# Mutating a nanobody against a Thermogladius MoaD/ThiS family protein

The target is a MoaD/ThiS family protein from Thermogladius, and the sequence used here may be just one domain of it. Its binding site spans strands, helices and the loops between them, mixing aromatic and aliphatic side chains with charged ones.

Target sequence: MLEVYIKAYGVLGDYVREGRYTFREGVTVRELVETLVPLEVRRRFSIVVFVNDEPAPESRVVYNGDRVVLLPPSSGG

The binder is a nanobody of 125 residues, which starts as: QVQLVESGGGSVQAGGSLRLSCAASGNTSSLYIMGWFRQGPGKEREGVASIYKRGGIMYYTDSVKGRFTISQDNAKNTIYLQMNSLKPEDTAMYFCAGRVRYSPDPLDESDYDYWGRGTQVTVSS

Here is the predicted structure of the unmutated complex.
Amino acid sequence: MLEVYIKAYGVLGDYVREGRYTFREGVTVRELVETLVPLEVRRRFSIVVFVNDEPAPESRVVYNGDRVVLLPPSSGG
Amino acid sequence: QVQLVESGGGSVQAGGSLRLSCAASGNTSSLYIMGWFRQGPGKEREGVASIYKRGGIMYYTDSVKGRFTISQDNAKNTIYLQMNSLKPEDTAMYFCAGRVRYSPDPLDESDYDYWGRGTQVTVSS
């Protein structure tokens, strides 16, 4: 089992509590987002993910001790 | 409707282990999260551990991390709580709960829609 710190910003904070989450090895960013964030939210917002302060693709495998940040799209558009 | 039935409670010496089970029946596909809550003597009910049914991501209250493990068997619509290194302060009625709605806090009892009747865990020193 691994433990990962997750923080969601903006509107995503209504769906994902900041804190430490536990799951099995081999979980990708895509699987993490699909588990924590409801489908209707994922349809409305493009979710940007950072792992350890670097942009992360959906295929990125998450490891023990990672810090994952979920960001909504910028309203600056 | 969802029905939740806990089992596996009992009395054990400090340092011992117990495994709780919670079987879900009814419209179980609607459940987003299932979890364990507990209420000790003279205390308010508190969240212990929860599991996101879709991806098996788990969340624990700090006082049980490293000692308790939540798990699920989707084929049986059952979750478990393996409790190791039990302490007298873990003495409580343990409740299984299920949630259909999304909310940020996986251990906020006010967001849980379905509740079992509880199973007693007593840890003696």

Every structure and every effect on binding described here is computed rather than measured. Residues are numbered sequentially along each chain, without an antibody numbering scheme.

In the starting model, the binder's CDR2 loop lies against the target strand around Tyr21 and the helix bearing Thr35 and Leu36. CDR3 meets target Asp14, Tyr15, Arg17 and Pro38. Each round mutates the parent sequence, meaning the best design so far, and is judged against it.

## Round 1: P104L

Binder Pro104, in CDR3, rests against target Asp14 and Tyr15, and its backbone hydrogen-bonds to that of target Arg17. The predicted grip of the P104L variant loosens sharply.

The variant cannot be placed reliably, so its contacts are unknown. Proline restricts the backbone and may hold this loop in shape for the hydrogen bond, which leucine would do less well. Pro104 stays.

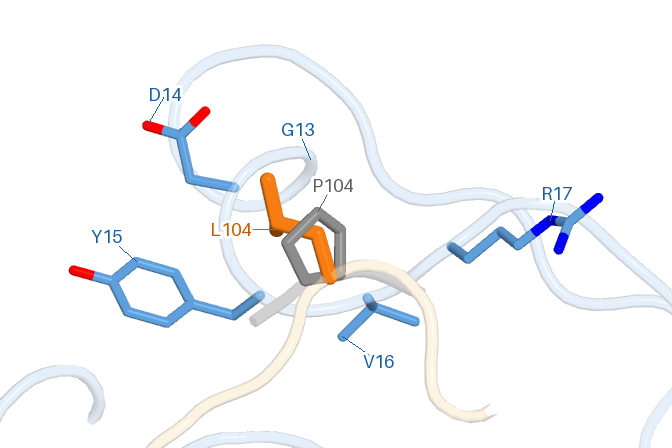
P104L beside target Asp14, Tyr15 and Arg17, with the old side chain in gray, the new one in orange and target residues in blue. The close-ups each come from a single predicted structure, whose polar contacts are dashed; the text follows the consensus of the predictions, so the two can differ.

## Round 2: S103N, P104L and D105P

Here P104L comes with mutations in both its CDR3 neighbors. Binder Ser103 only grazes target Asp14 and Tyr15, where Pro104 packs, while binder Asp105 forms a salt bridge with target Arg17. The triple variant's predicted affinity sinks below that of the parent sequence.

No dependable binding geometry emerges, and the mutations are dropped. Losing the negative charge is a plausible cost, but the contacts do not explain why the decline is milder than with P104L alone.

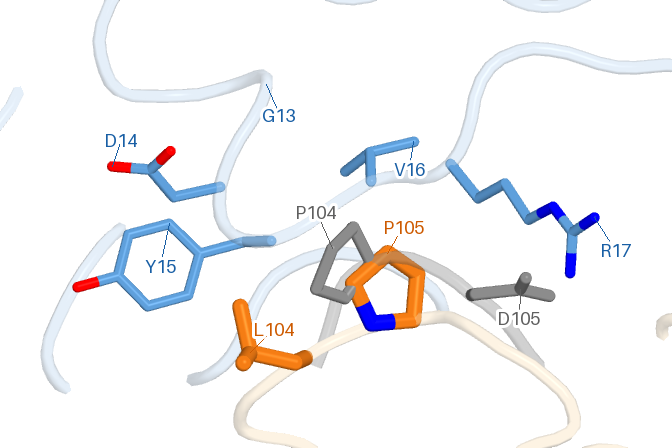
P104L and D105P near target Asp14, Tyr15 and Arg17.

## Round 3: Y52L

Binder Tyr52, in CDR2, lies against target Tyr21, Thr35 and Leu36. The binder is altered by Y52L, and its modelled grip is thereby greatly loosened.

The variant's position on the target is uncertain. Leucine is hydrophobic but shorter and branched, so it may fail to cover a surface that suits a flat ring. The parent sequence stands.

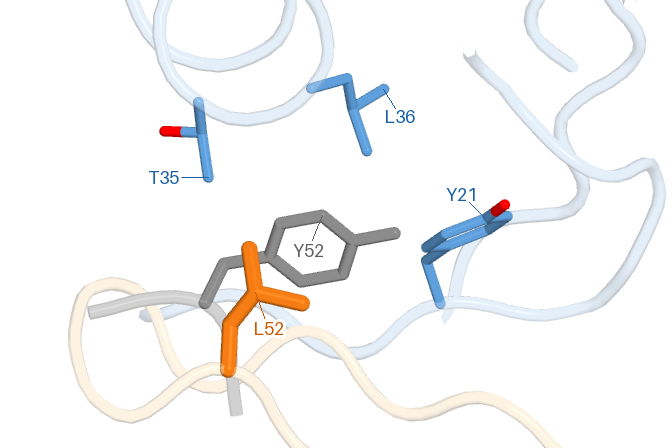
Y52L with target Tyr21, Thr35 and Leu36.

## Round 4: G55Y

Binder Gly55, in CDR2, has no side chain and only brushes target Thr35. G55Y yields a binder predicted to grip the target more firmly than the parent sequence does.

The new tyrosine packs against target Glu31 and hydrogen-bonds to Glu34. Elsewhere, target Leu36 gains contact with binder Tyr102 and loses it with binder Ile57. The benefit probably comes from reaching a stretch of helix that glycine cannot. G55Y is carried forward.

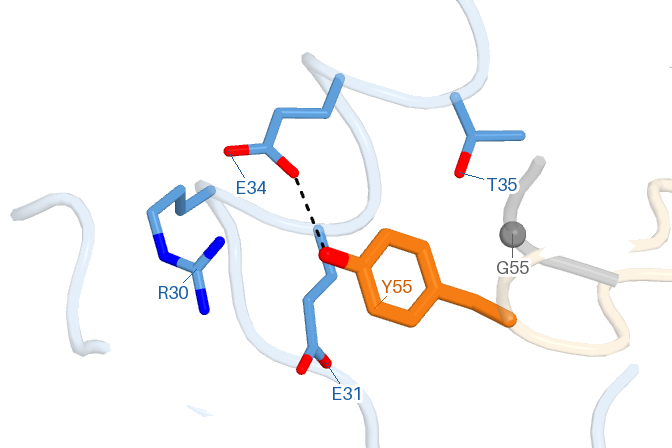
G55Y alongside target Arg30, Glu31, Glu34 and Thr35.

## Round 5: D105S

Binder Asp105 sits against target Arg17 and pairs with its positive charge. Carrying D105S, the modelled complex appears far less stable than that of the parent sequence.

There is no trustworthy structure to inspect. Serine is polar but short and neutral, so the missing salt bridge is the likely cause. Asp105 is retained.

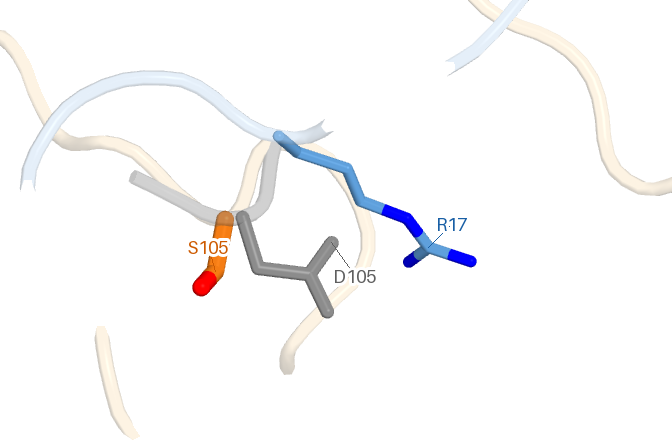
D105S next to target Arg17.

## Round 6: Y52F

In the current parent sequence, binder Tyr52 touches target Thr35 and Leu36, and Y52F removes only its hydroxyl. Predicted engagement of the target by this variant intensifies.

Phe52 touches the same residues, so the contacts alone do not explain the gain. Perhaps the ring does the useful packing, while the hydroxyl costs energy to strip of water. Y52F joins the parent sequence.

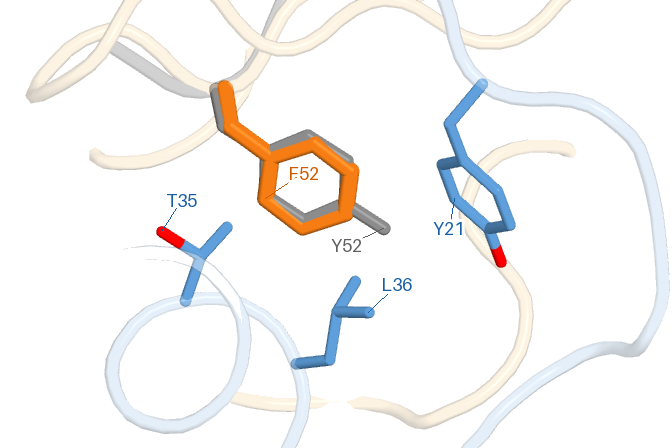
Y52F with target Tyr21, Thr35 and Leu36.

## Round 7: I33L, K53T and Y102W

Binder Ile33 in CDR1 and Lys53 in CDR2 make no lasting contact with the target. Binder Tyr102, in CDR3, packs against target Tyr15, Leu36 and Pro38 and hydrogen-bonds to the backbones of Tyr15 and Leu36. The computed grip of the triple variant tightens.

Trp102 keeps the packing and the bond to target Leu36, though not the bond to Tyr15. Binder Leu33 and Thr53 still lack steady contacts, while framework Lys65 regains a salt bridge to target Glu3 seen in the starting model. The larger ring may cover its patch better, but no single mutation can take the credit. All three are kept.

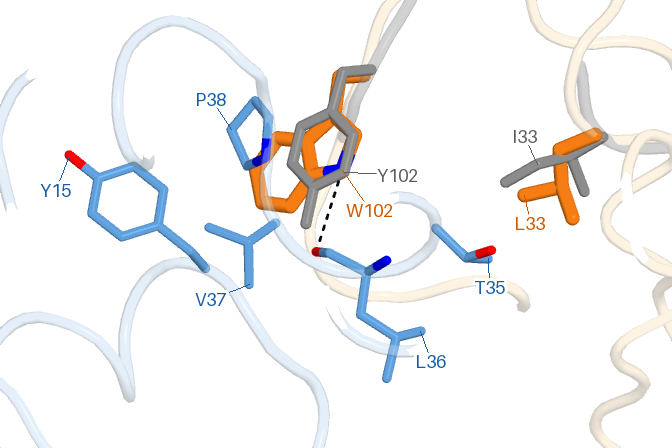
Y102W and I33L, with target Tyr15, Leu36 and Pro38 among the residues drawn.

## Round 8: Y55N

Binder Tyr55 leans on target Glu31 and hydrogen-bonds to Glu34. The Y55N variant's predicted affinity sinks far below that of the parent sequence.

Asn55 instead touches and hydrogen-bonds to target Thr35, and binder Tyr60 picks up contact with target Thr22. These apparently do not replace tyrosine's reach along the helix, which fits the weaker prediction for glycine too. A new hydrogen bond need not be a net gain. Tyr55 stays.

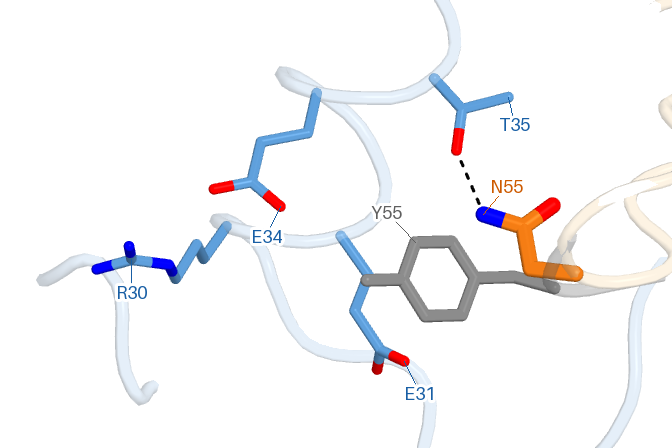
Y55N alongside target Arg30, Glu31, Glu34 and Thr35.

## Round 9: Y59D

Binder Tyr59, in CDR2, packs against target Arg17 and Tyr21 and hydrogen-bonds to that arginine. The binder is altered by Y59D, and its predicted grip is thereby much weakened.

The model gives no reliable placement. Although aspartate could in principle pair with arginine, it probably lacks the length and surface to replace the ring. The mutation is discarded.

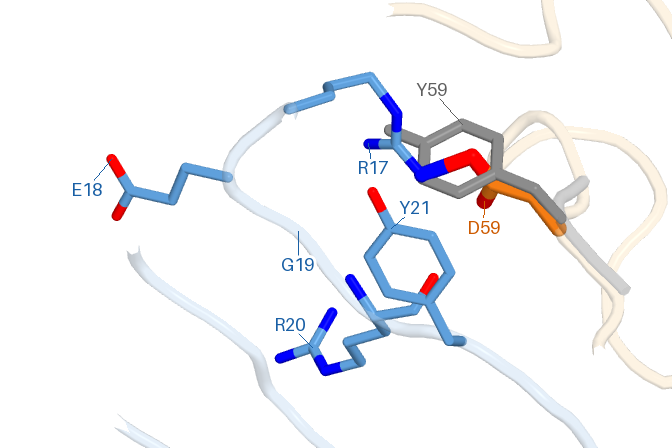
Y59D beside the target stretch from Arg17 to Tyr21.

## Round 10: F52R

Binder Phe52 presses on target Thr35 and Leu36. F52R yields a binder expected to grip the target far less firmly than the parent sequence does.

The arginine's contacts cannot be assigned with confidence. A flexible, charged side chain is presumably costly to bury against this largely nonpolar patch. Phe52 remains.

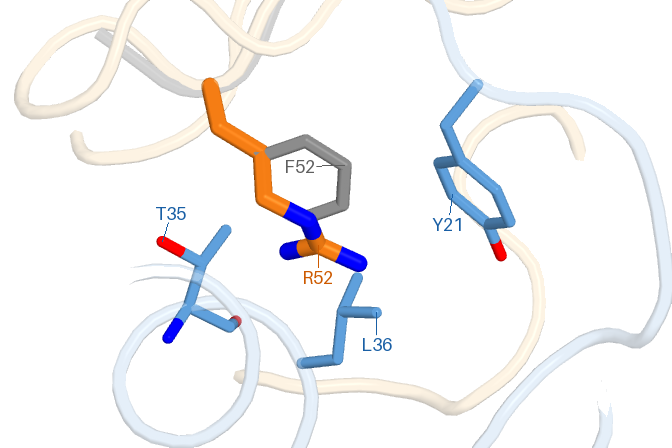
F52R with target Tyr21, Thr35 and Leu36.

## Round 11: W102P

Binder Trp102 covers target Tyr15, Leu36 and Pro38 and hydrogen-bonds to the Leu36 backbone. Carrying W102P, the modelled complex appears about as stable as that of the parent sequence.

Pro102 retains only the contact with target Pro38. Binder Tyr59 gains a hydrogen bond to the backbone of target Glu18, and binder Lys65 loses its salt bridge to target Glu3. The contacts do not readily explain the tie, though a stiffer loop might offset the lost packing. This is further reason not to credit round 7 to tryptophan alone. The parent sequence keeps Trp102.

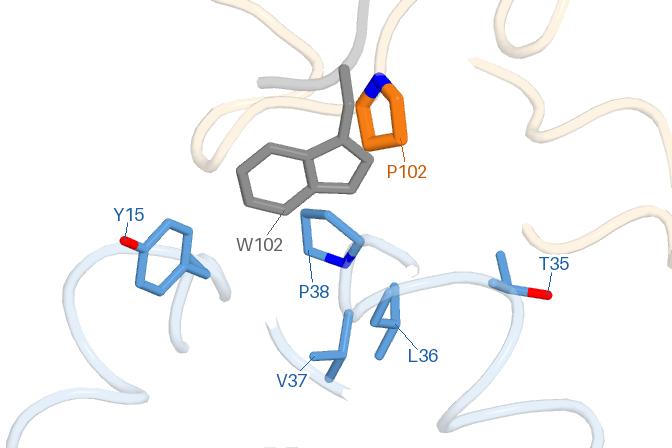
W102P near target Tyr15, Leu36 and Pro38.

## Round 12: F52L, Y55W and P106V

Binder Phe52 contacts target Thr35 and Leu36, binder Tyr55 meets target Glu31 and Glu34, and Pro106 in CDR3 rests on target Arg17. Predicted engagement by the triple variant wanes steeply.

No clear binding arrangement is found. Leucine at position 52 is a suspect, given round 3, but the effects of Y55W and P106V cannot be separated from it. None is adopted.

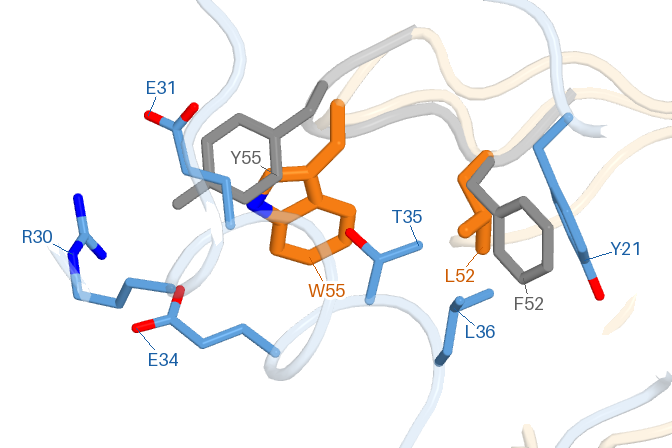
Y55W and F52L with target Tyr21, Glu31, Glu34, Thr35 and Leu36.

## Round 13: F52T

This mutation puts a small, branched, polar residue in place of the binder ring that meets target Thr35 and Leu36. The computed grip of the F52T variant loosens greatly.

Its contacts are unresolved. Since leucine, arginine and threonine differ widely in chemistry yet all fare poorly here, loss of the aromatic ring is the simplest shared explanation. Phe52 is kept.

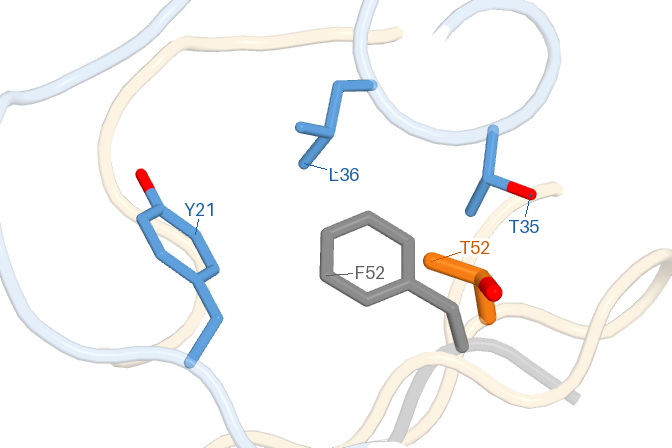
F52T with target Tyr21, Thr35 and Leu36.

## Round 14: G56S

Binder Gly56, in CDR2, makes only glancing contact with target Thr22 and Phe23. The G56S variant's predicted affinity stays roughly level with that of the parent sequence.

Serine skims the same residues, suggesting that a small side chain fits here but adds little. The parent sequence is unchanged.

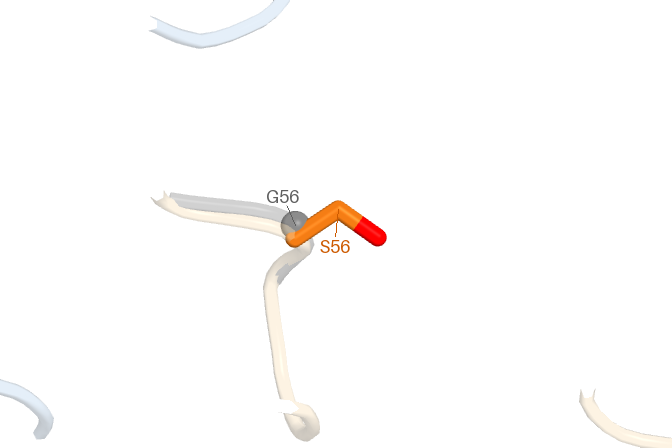
G56S, with no target residue near enough to be drawn.

## Round 15: F52Y, Y59K and P106I

Binder Phe52 lies on target Thr35 and Leu36. Binder Tyr59 and Pro106 both touch target Arg17, with the tyrosine also reaching target Tyr21. The binder is altered at all three positions, and its predicted grip is thereby severely loosened.

The variant has no well-defined placement. Lysine could be repelled by target Arg17, isoleucine could reshape CDR3, and F52Y reverses an earlier gain, but their shares are unknown. All three are dropped.

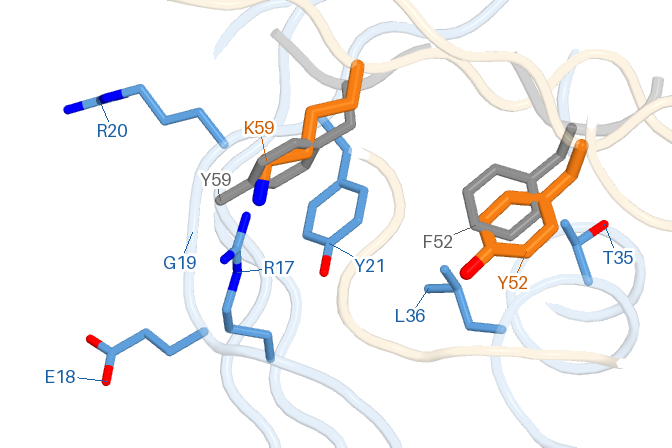
Y59K and F52Y with target Arg17, Tyr21, Thr35 and Leu36.

## Round 16: F52V, I57Y and M58H

In CDR2, Phe52 meets target Thr35 and Leu36, while binder Ile57 nestles among target Tyr21, Phe23, Leu32 and Thr35. Binder Met58 touches target Met1 and Thr22 and pairs with the latter through a backbone hydrogen bond. Together, the mutations yield a binder predicted to grip far less firmly than the parent sequence.

The new contacts are uncertain. Valine removes the ring at position 52, tyrosine may crowd the space at 57, and histidine may pack less well at 58, though this round isolates none of them. The parent sequence stands.

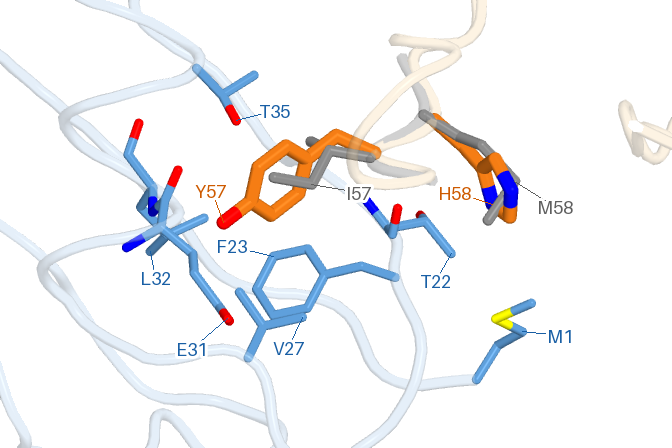
I57Y and M58H near target Met1, Thr22, Phe23, Leu32 and Thr35.

## The resulting design

The best design overall comes from round 7 and carries I33L, Y52F, K53T, G55Y and Y102W. It is predicted to bind far better than the starting nanobody.

Final sequence: QVQLVESGGGSVQAGGSLRLSCAASGNTSSLYLMGWFRQGPGKEREGVASIFTRYGIMYYTDSVKGRFTISQDNAKNTIYLQMNSLKPEDTAMYFCAGRVRWSPDPLDESDYDYWGRGTQVTVSS

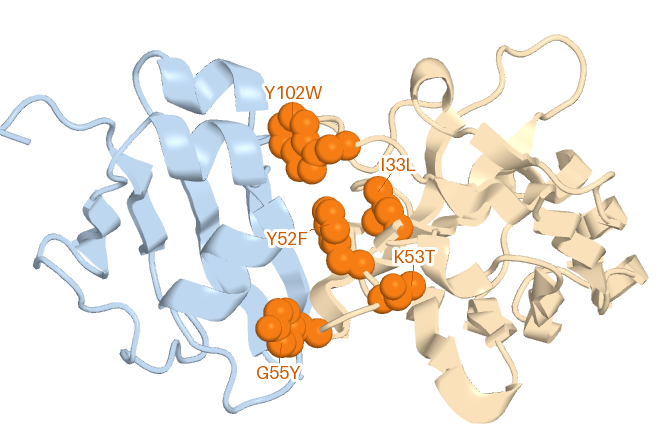
The whole final complex, with the target in pale blue, the binder in pale orange and side chains that differ from the start as orange spheres.

## What this target wants from a binder

Along the target helix, the predictions favor aromatic side chains in CDR2: phenylalanine at binder position 52, against target Thr35 and Leu36, and tyrosine at 55, reaching target Glu31 and Glu34. Binder Ile57 supplies hydrophobic packing and Met58 pairs with the target strand, although neither is tested alone.

Around target Arg17, the predictions favor keeping binder Tyr59 for its ring and hydrogen bond, Asp105 for its negative charge, and Pro104, probably for loop shape. Binder Pro106 also packs there, but its separate value is unknown. There is more latitude at binder position 102, where proline about matches tryptophan, and at 56, where serine about matches glycine.

The mutations to avoid, according to these predictions, are those that remove the ring at binder position 52, put short polar residues at 55 or 59, neutralize Asp105 or replace Pro104 with leucine.